Designing a nanobody against an Acidithiobacillus DNA-binding protein

The target is a sigma factor-like helix-turn-helix DNA-binding protein from Acidithiobacillus.

Target sequence: MARSSIIATPTQLAALLKRLRLDHALTQKQLGEKMGLSQERISVIESHPEKLSIDQFLTVLMVLDARMEIRTGSSAVADTGNDEAEPW

Starting nanobody, numbered sequentially rather than by an antibody scheme: QVQLQESGGGLVQPGGSLRLSCAASGLFPIPLGASWYRQAPGKERELVATTYNLSDDTQYADSVKGRFTISRDNAKNTVSLQMNSLKPEDTAVYYCNLRVPVRGGAEDYWGQGTQVTVSS

Predicted structure:
Amino acid sequence: MARSSIIATPTQLAALLKRLRLDHALTQKQLGEKMGLSQERISVIESHPEKLSIDQFLTVLMVLDARMEIRTGSSAVADTGNDEAEPW
Amino acid sequence: QVQLQESGGGLVQPGGSLRLSCAASGLFPIPLGASWYRQAPGKERELVATTYNLSDDTQYADSVKGRFTISRDNAKNTVSLQMNSLKPEDTAVYYCNLRVPVRGGAEDYWGQGTQVTVSS
């Protein structure tokens, strides 16, 4: 089931990255092994994702089986609990 | 699909320099890592240099430290190996490897290799 999250702050982004890792039942070490990174480097990335470049951030999302979507315009119906509403 | 094309190999005198390049084409995510390997006749393929997208760590084989520099240009989807102070022992086929993110993981892609020959 696809989910979406609203990210407006670096703290929300950090929480998202941690949640995505935990949803895959991965430790920081195991995620690091997938990415060729140490556990310590994964910990820094999760704590300070705002320091990633855009290309680094997109790479992290792909490894975690996630995608970034940009919604433009407004739909009050979509905001009332339908996370899968298509933008129009 | 990722397609890799290596270039820059050739014949060079000892003490000379070459710059190898590896260009990736197609729809292509930014790699997690990029490496150069080499294989001399009758020997096993050995790692020469590795760099990572999400880390400042760069690794070199001891035999090339201080002489070779790996670099990436993510905007052009290229990775390069600057080889200075070349020695006959550096003669080999050099291979580019890219570790590319895929949904939920990563995959490795290899080039076909480019010959570097260092002889007087």
């Amino acid at each position: 089931m696809a989910r979406s999250s609203i990210i407006a702050t670096p703290t929300q982004l950090a929480a998202l990255l941690k949640r995505l890792r935990l949803d895959h039942a991965l430790t920081q070490k195991q995620l690091g092994e997938k990415m060729g990174l140490s556990q310590e480097r994964i910990s820094v990335i999760e704590s300070h994702p705002e320091k990633l470049s855009i290309d680094q951030f997109l790479t992290v999302l792909m490894v975690l089986d996630a995608r970034m979507e940009i919604r433009t315009g407004s739909s009050a119906v979509a905001d009332t609990g339908n996370d899968e509403a298509e933008p129009w | 699909q990722v397609q890799l094309q290596e270039s820059g190999g050739g014949l060079v005198q000892p003490g000379g320099s070459l710059r190898l390049s590896c260009a990736a084409s197609g729809l292509f995510p930014i790699p997690l890592g990029a490496s150069w390997y080499r294989q001399a006749p009758g020997k096993e393929r050995e790692l020469v240099a590795t760099t990572y997208n999400l880390s400042d760590d760069t690794q070199y084989a001891d035999s090339v430290k201080g002489r070779f520099t790996i670099s990436r240009d993510n905007a052009k989807n290229t990775v390069s190996l600057q080889m200075n102070s070349l020695k006959p022992e550096d003669t080999a086929v050099y291979y580019c490897n890219l570790r590319v993110p895929v949904r939920g993981g990563a995959e490795d892609y290899w080039g076909q290799g480019t010959q570097v020959t260092v002889s007087s």

Every structure and outcome here is a model's prediction about the interface, and none is a laboratory measurement.

1. What happens on changing the binder's leucine 54 to tyrosine and glycine 104 to aspartate? Computed binding goes down. The replacements put an aromatic ring in CDR2, the second of the three binding loops, and a negative charge in CDR3. Neither this candidate nor the starting design, our baseline, is placed reliably on the target, so contacts cannot explain the drop.

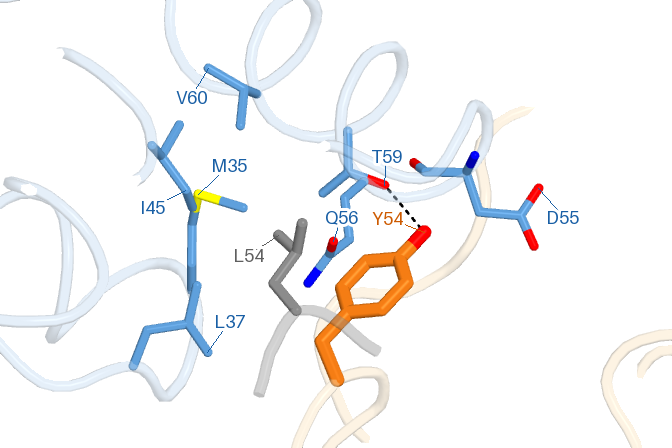
Leucine 54 to tyrosine near target Met35, Leu37 and Gln56, with the old side chain gray, the new one orange and target residues blue. In every panel, a dashed line is a polar contact in that particular model; the text goes by what most predictions agree on, which may be fewer bonds.

2. How does the binder fare with proline 29 to threonine, leucine 32 to valine, leucine 54 to asparagine and glycine 104 to proline? It is inferior by the score. CDR1 loses a rigid proline, CDR3 gains one, and position 54 turns polar. The binder's position remains uncertain, and no single replacement can be blamed.

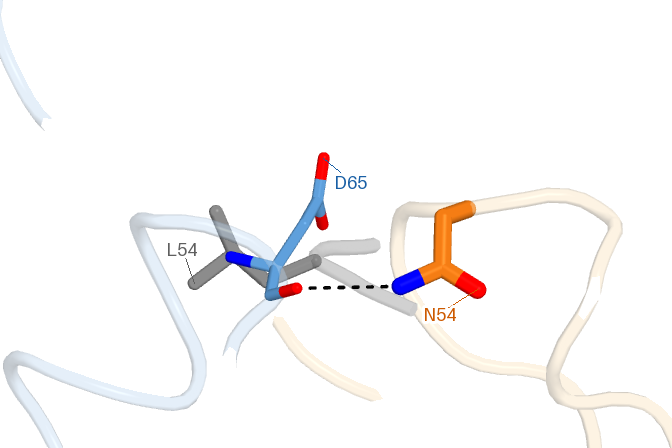
Leucine 54 to asparagine beside target Asp65, with the old binder laid onto the new pose.

3. What about isoleucine 30 to lysine in CDR1, with glycine 104 to glutamine and glycine 105 to tyrosine in CDR3? This candidate is a poorer predicted binder. Removing two adjacent glycines may restrict how CDR3 bends, though there is no dependable complex to check that against.

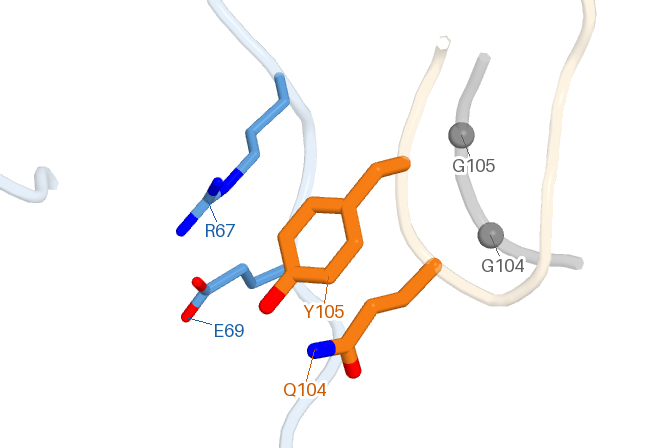
Glycine 104 to glutamine and glycine 105 to tyrosine near target Arg67 and Glu69, with the old binder laid onto the new pose.

4. What comes of changing the binder's proline 29 to glutamate, asparagine 53 to tyrosine, valine 102 to isoleucine and glycine 105 to serine? The set is predicted to be damaging. It adds charge to CDR1 and bulk to the other two loops, but the model still cannot settle on a placement, leaving the cause open.

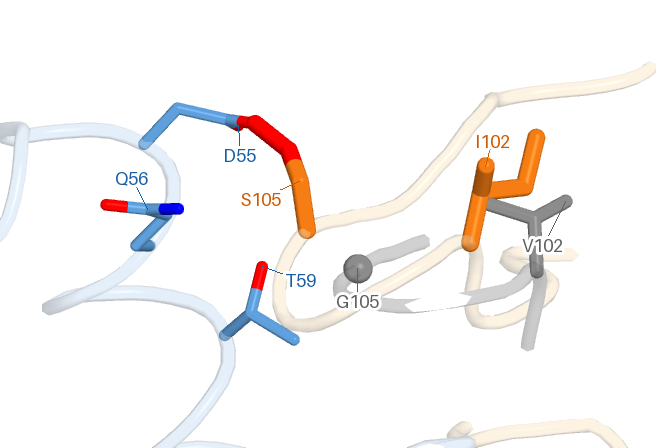
Glycine 105 to serine and valine 102 to isoleucine near target Asp55, Gln56 and Thr59, with the old binder laid onto the new pose.

5. How do isoleucine 30 to phenylalanine, proline 101 to histidine and alanine 106 to glycine affect the nanobody? It becomes less likely to bind, by the model. Losing a proline and gaining a glycine could loosen CDR3, although that inference rests on general chemistry alone.

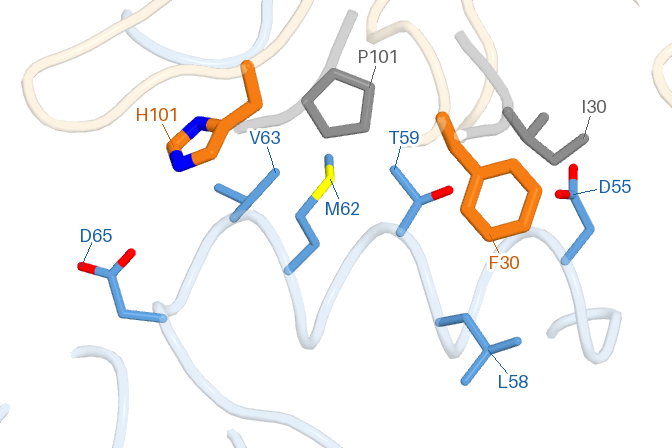
Proline 101 to histidine and isoleucine 30 to phenylalanine, with target Asp55, Thr59 and Met62.

6. What if the binder takes leucine 32 to tryptophan, leucine 54 to methionine and glycine 105 to alanine? Computed binding falls. Each loop receives a hydrophobic side chain, a very large one in CDR1, yet no well-defined interface emerges to show what goes wrong.

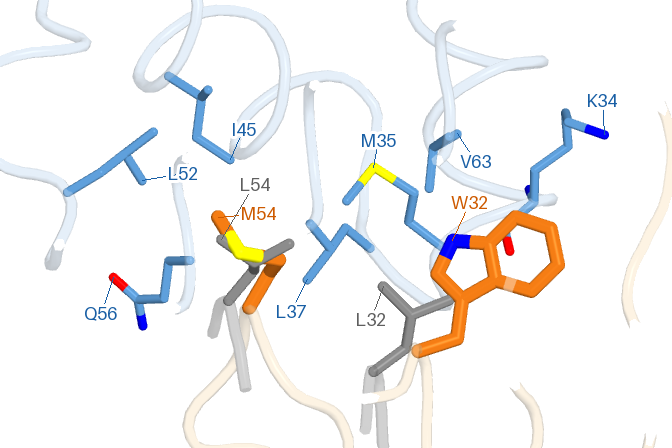
Leucine 54 to methionine and leucine 32 to tryptophan, with target Met35, Leu37 and Val63.

7. Does anything shift with isoleucine 30 to methionine in CDR1, plus valine 102 to tyrosine and arginine 103 to lysine in CDR3? By the score, this candidate is inferior to the baseline. Methionine keeps position 30 hydrophobic and lysine keeps position 103 positive, so tyrosine is the largest chemical departure, but its effect is not isolated.

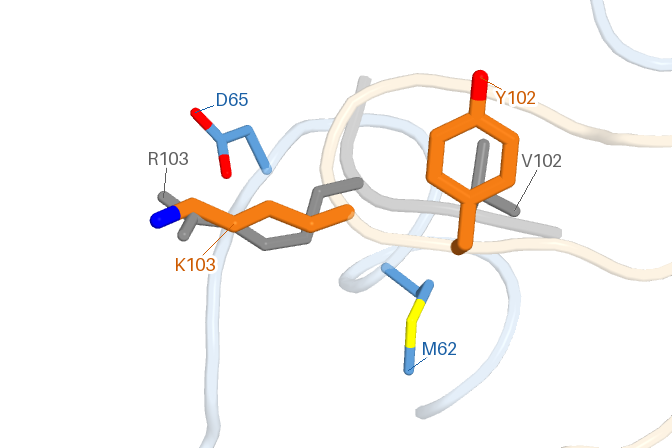
Arginine 103 to lysine and valine 102 to tyrosine, with target Met62 and Asp65.

8. What do leucine 54 to phenylalanine and serine 55 to glycine do in CDR2? The pair is predicted to be tolerated, with computed binding about level. A larger hydrophobic side chain beside a more flexible backbone is not enough to locate the binder convincingly. The starting design remains the baseline.

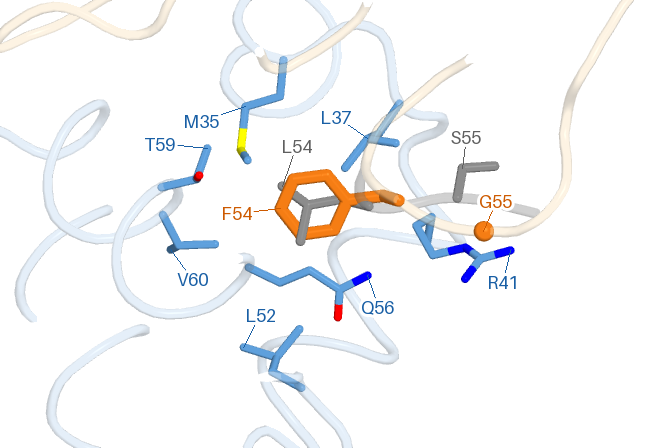
Leucine 54 to phenylalanine and serine 55 to glycine, with target Leu37, Arg41, Leu52 and Gln56.

9. How does the binder respond to glycine 33 to isoleucine, tyrosine 52 to phenylalanine, serine 55 to arginine and aspartate 56 to glycine? The result is a poorer predicted binder. CDR2 trades a negative charge for a positive one while CDR1 gains a branched side chain. There are no trustworthy contacts to say which matters.

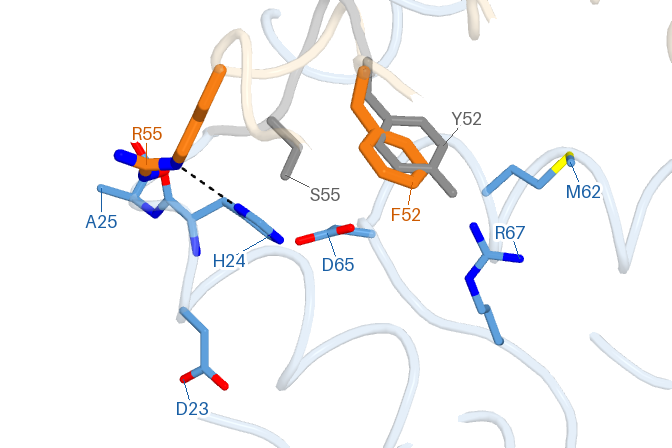
Serine 55 to arginine and tyrosine 52 to phenylalanine near target Asp23, His24, Met62 and Asp65, with the old binder laid onto the new pose.

10. What follows from changing the binder's proline 29 to glycine, asparagine 53 to phenylalanine, arginine 103 to tyrosine and alanine 106 to tyrosine? Computed binding goes up sharply, and this candidate becomes the baseline. For the first time, the model places the nanobody with some confidence. In CDR3, Tyr103 rests against target Met62, Asp65 and Arg67, and Tyr106 lies against target Lys34. Aromatic rings can make good partners for the long side chains of methionine, arginine and lysine. The binder's Gly29 and Phe53 make no consistent contact here, though they might help by reshaping their loops. The gain belongs to all four replacements together.

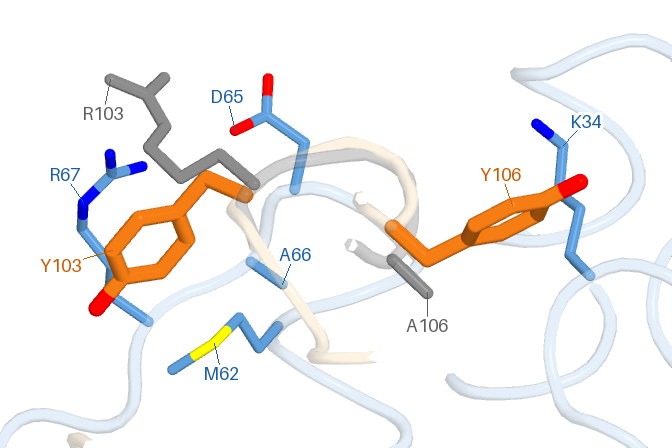
Arginine 103 to tyrosine and alanine 106 to tyrosine, with target Lys34, Met62, Asp65 and Arg67.

11. What about glycine 33 to alanine in CDR1, with tyrosine 52 to asparagine and leucine 54 to phenylalanine in CDR2? The combination is predicted to be advantageous and is carried forward. The binder's Leu54 touches target Met35, Leu37 and Gln56, with a hydrogen bond from its backbone to Gln56. Phe54 keeps all of this and also reaches target Ile45, Leu52, Thr59 and Val60, suggesting that the ring fills this largely hydrophobic patch more fully. Where binder Tyr52 simply leans on target Gly36, Asn52 hydrogen bonds to the backbone of Met35 and Gly36. Binder Ala33 has no regular partner, and Leu32 loses its contact with target Val63. Phe54 comes with no gain in candidate 8, so any benefit probably depends on the residues around it.

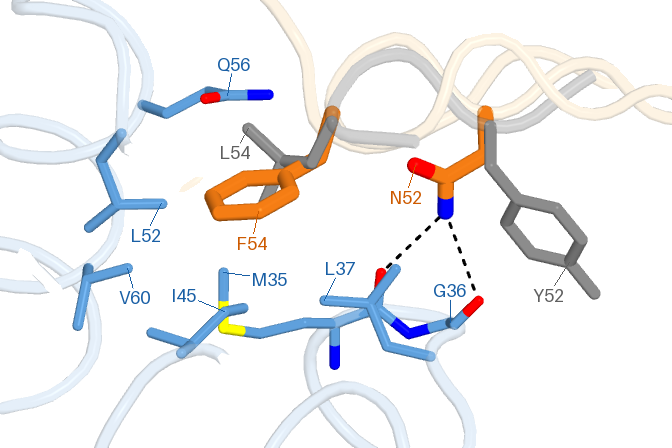
Leucine 54 to phenylalanine and tyrosine 52 to asparagine, with target Met35, Gly36, Leu37, Ile45 and Leu52.

12. How does the binder do with serine 55 to glycine and tyrosine 103 to arginine? It is superior by the score, so both replacements join the baseline. Restoring the binder's original Arg103 exchanges the tyrosine's packing for a salt bridge with target Asp65, although it also brings a positive charge near target Arg67. Binder Ser55 only grazes target Leu37, and Gly55 makes no lasting contact.

The interface shifts elsewhere too. In CDR1, Phe28 now meets target Met62, while Ile30 touches target Gln56 and forms a hydrogen bond from its backbone to target Thr59. In CDR2, Asn52 loses its hydrogen bonds to the target backbone, and Phe54 leaves target Met35. The salt bridge and the closer CDR1 plausibly outweigh those losses, but neither replacement is tested alone. Evidently the predicted interface can do without Tyr103.

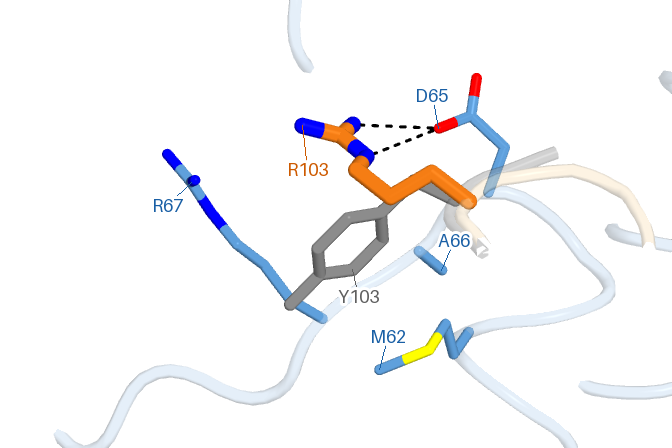
Tyrosine 103 to arginine, with target Met62, Asp65, Ala66 and Arg67.

13. What is the effect on the binder of glycine 29 to asparagine, phenylalanine 53 to tyrosine and glycine 104 to alanine? It is far less likely to bind, by the model, and no longer has a reliable placement. In the baseline, binder Phe53 now sits among target Met35, Leu37, Gln56, Thr59 and Val60, where tyrosine's hydroxyl could be costly to bury. Binder Gly104 makes a backbone-to-backbone hydrogen bond with target Met62, and Gly29 brushes target Thr59 and Met62. A side chain at either glycine might crowd the interface or distort its loop. Any of the three could be responsible.

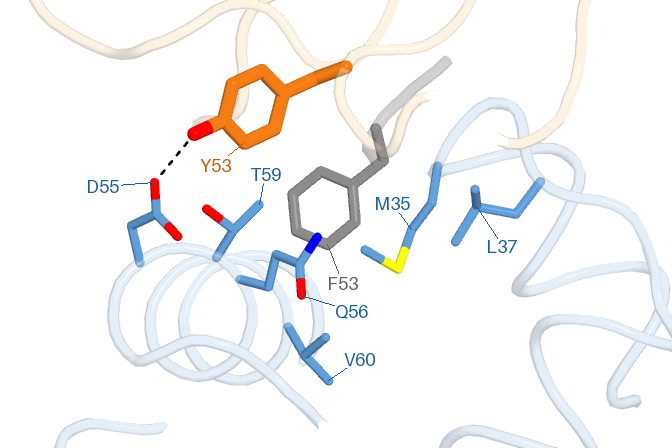
Phenylalanine 53 to tyrosine, with target Met35, Leu37, Gln56, Thr59 and Val60.

14. Where do glycine 29 to leucine, leucine 32 to proline, phenylalanine 54 to tyrosine and aspartate 56 to asparagine take the nanobody? Computed binding drops steeply, and the modelled complex becomes uncertain. The baseline's Asp56 forms a salt bridge with target Arg41, which neutral asparagine cannot keep. Its Phe54 nestles against target Leu37, Arg41, Ile45, Leu52 and Gln56, a site that may not welcome a hydroxyl. Its Leu32 covers target Met35 and Val63, and proline would shorten that reach while constraining the backbone. With Gly29 replaced as well, these possible costs cannot be separated.

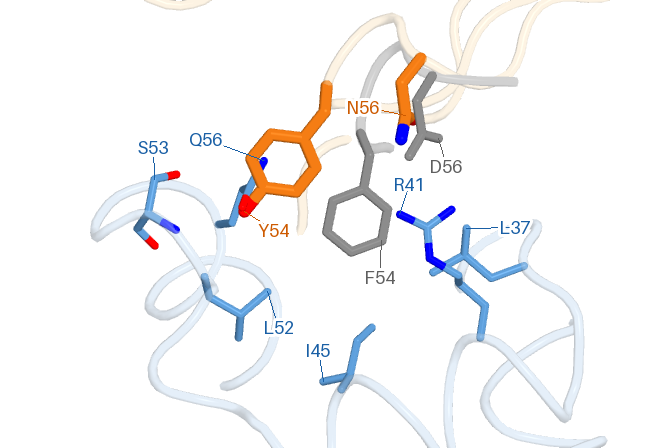
Phenylalanine 54 to tyrosine and aspartate 56 to asparagine near target Leu37, Arg41, Ile45 and Leu52, with the candidate laid onto the baseline's pose.

15. What happens with arginine 99 to lysine and valine 100 to leucine in CDR3? Predicted binding is essentially unchanged, and the baseline stays. Binder Arg99 hydrogen bonds to the backbone of target Glu33 and Lys34, whereas Lys99 finds no stable partner. Neither residue at position 100 holds a contact. Binder Tyr106 also slips off target Lys34, but Arg103 gains packing against target Asp65, and Gly104 moves its backbone hydrogen bond from target Met62 to Val63. The loop seems able to adjust and offset its losses.

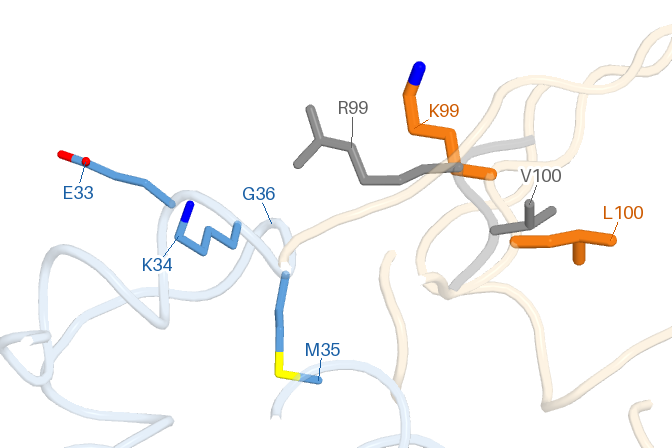
Arginine 99 to lysine and valine 100 to leucine, with target Glu33, Lys34, Met35 and Gly36.

16. How does the binder handle isoleucine 30 to threonine, proline 101 to methionine and tyrosine 106 to glutamate? This candidate is a much poorer predicted binder, with no settled position on the target. The baseline's Ile30 lies along target Asp55, Gln56 and Thr59, and threonine offers less hydrophobic surface. Its Pro101 presses against target Thr59 and Met62 and may brace CDR3 in a way flexible methionine cannot. Glutamate removes the ring that rests on target Lys34. It could in principle pair with that lysine, but any such attraction fails to rescue the set.

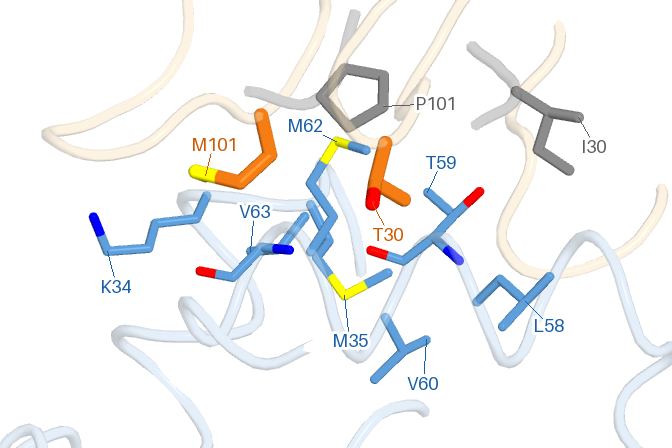
Isoleucine 30 to threonine and proline 101 to methionine near target Thr59, Met62 and Val63, with the candidate laid onto the baseline's pose.

The best design overall is candidate 12, a far better predicted binder than the start, with an interface modelled at moderate confidence. It differs from the start by Gly29, Ala33, Asn52, Phe53, Phe54, Gly55 and Tyr106.

Final sequence: QVQLQESGGGLVQPGGSLRLSCAASGLFGIPLAASWYRQAPGKERELVATTNFFGDDTQYADSVKGRFTISRDNAKNTVSLQMNSLKPEDTAVYYCNLRVPVRGGYEDYWGQGTQVTVSS

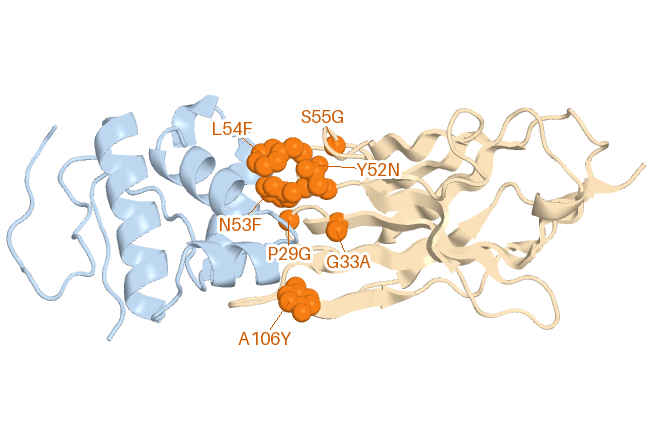
The whole final complex, with the target pale blue, the binder pale orange and side chains that differ from the start as orange spheres.

What does this target want from a binder? The predictions favor nonpolar aromatic rings at binder positions 53 and 54, covering the patch formed by target Met35, Leu37, Ile45, Leu52 and Val60. Hydrophobic binder residues Phe28, Ile30, Leu32 and Pro101 extend the interface along the target helix that carries Thr59, Met62 and Val63. Complementary charges complete it, with binder Asp56 facing target Arg41 and binder Arg103 facing target Asp65. The favored binder also has glycines at 29, 55 and 104, perhaps for close approach and loop shape, while the contacts of its Arg99 and Tyr106 appear more negotiable.

The predictions disfavor combinations that add a hydroxyl to either central phenylalanine, enlarge Gly29 or Gly104, neutralize Asp56, or disturb the packing at binder positions 30, 32 and 101. Those replacements all come in groups, so each is a reason for caution whose individual cost remains unknown.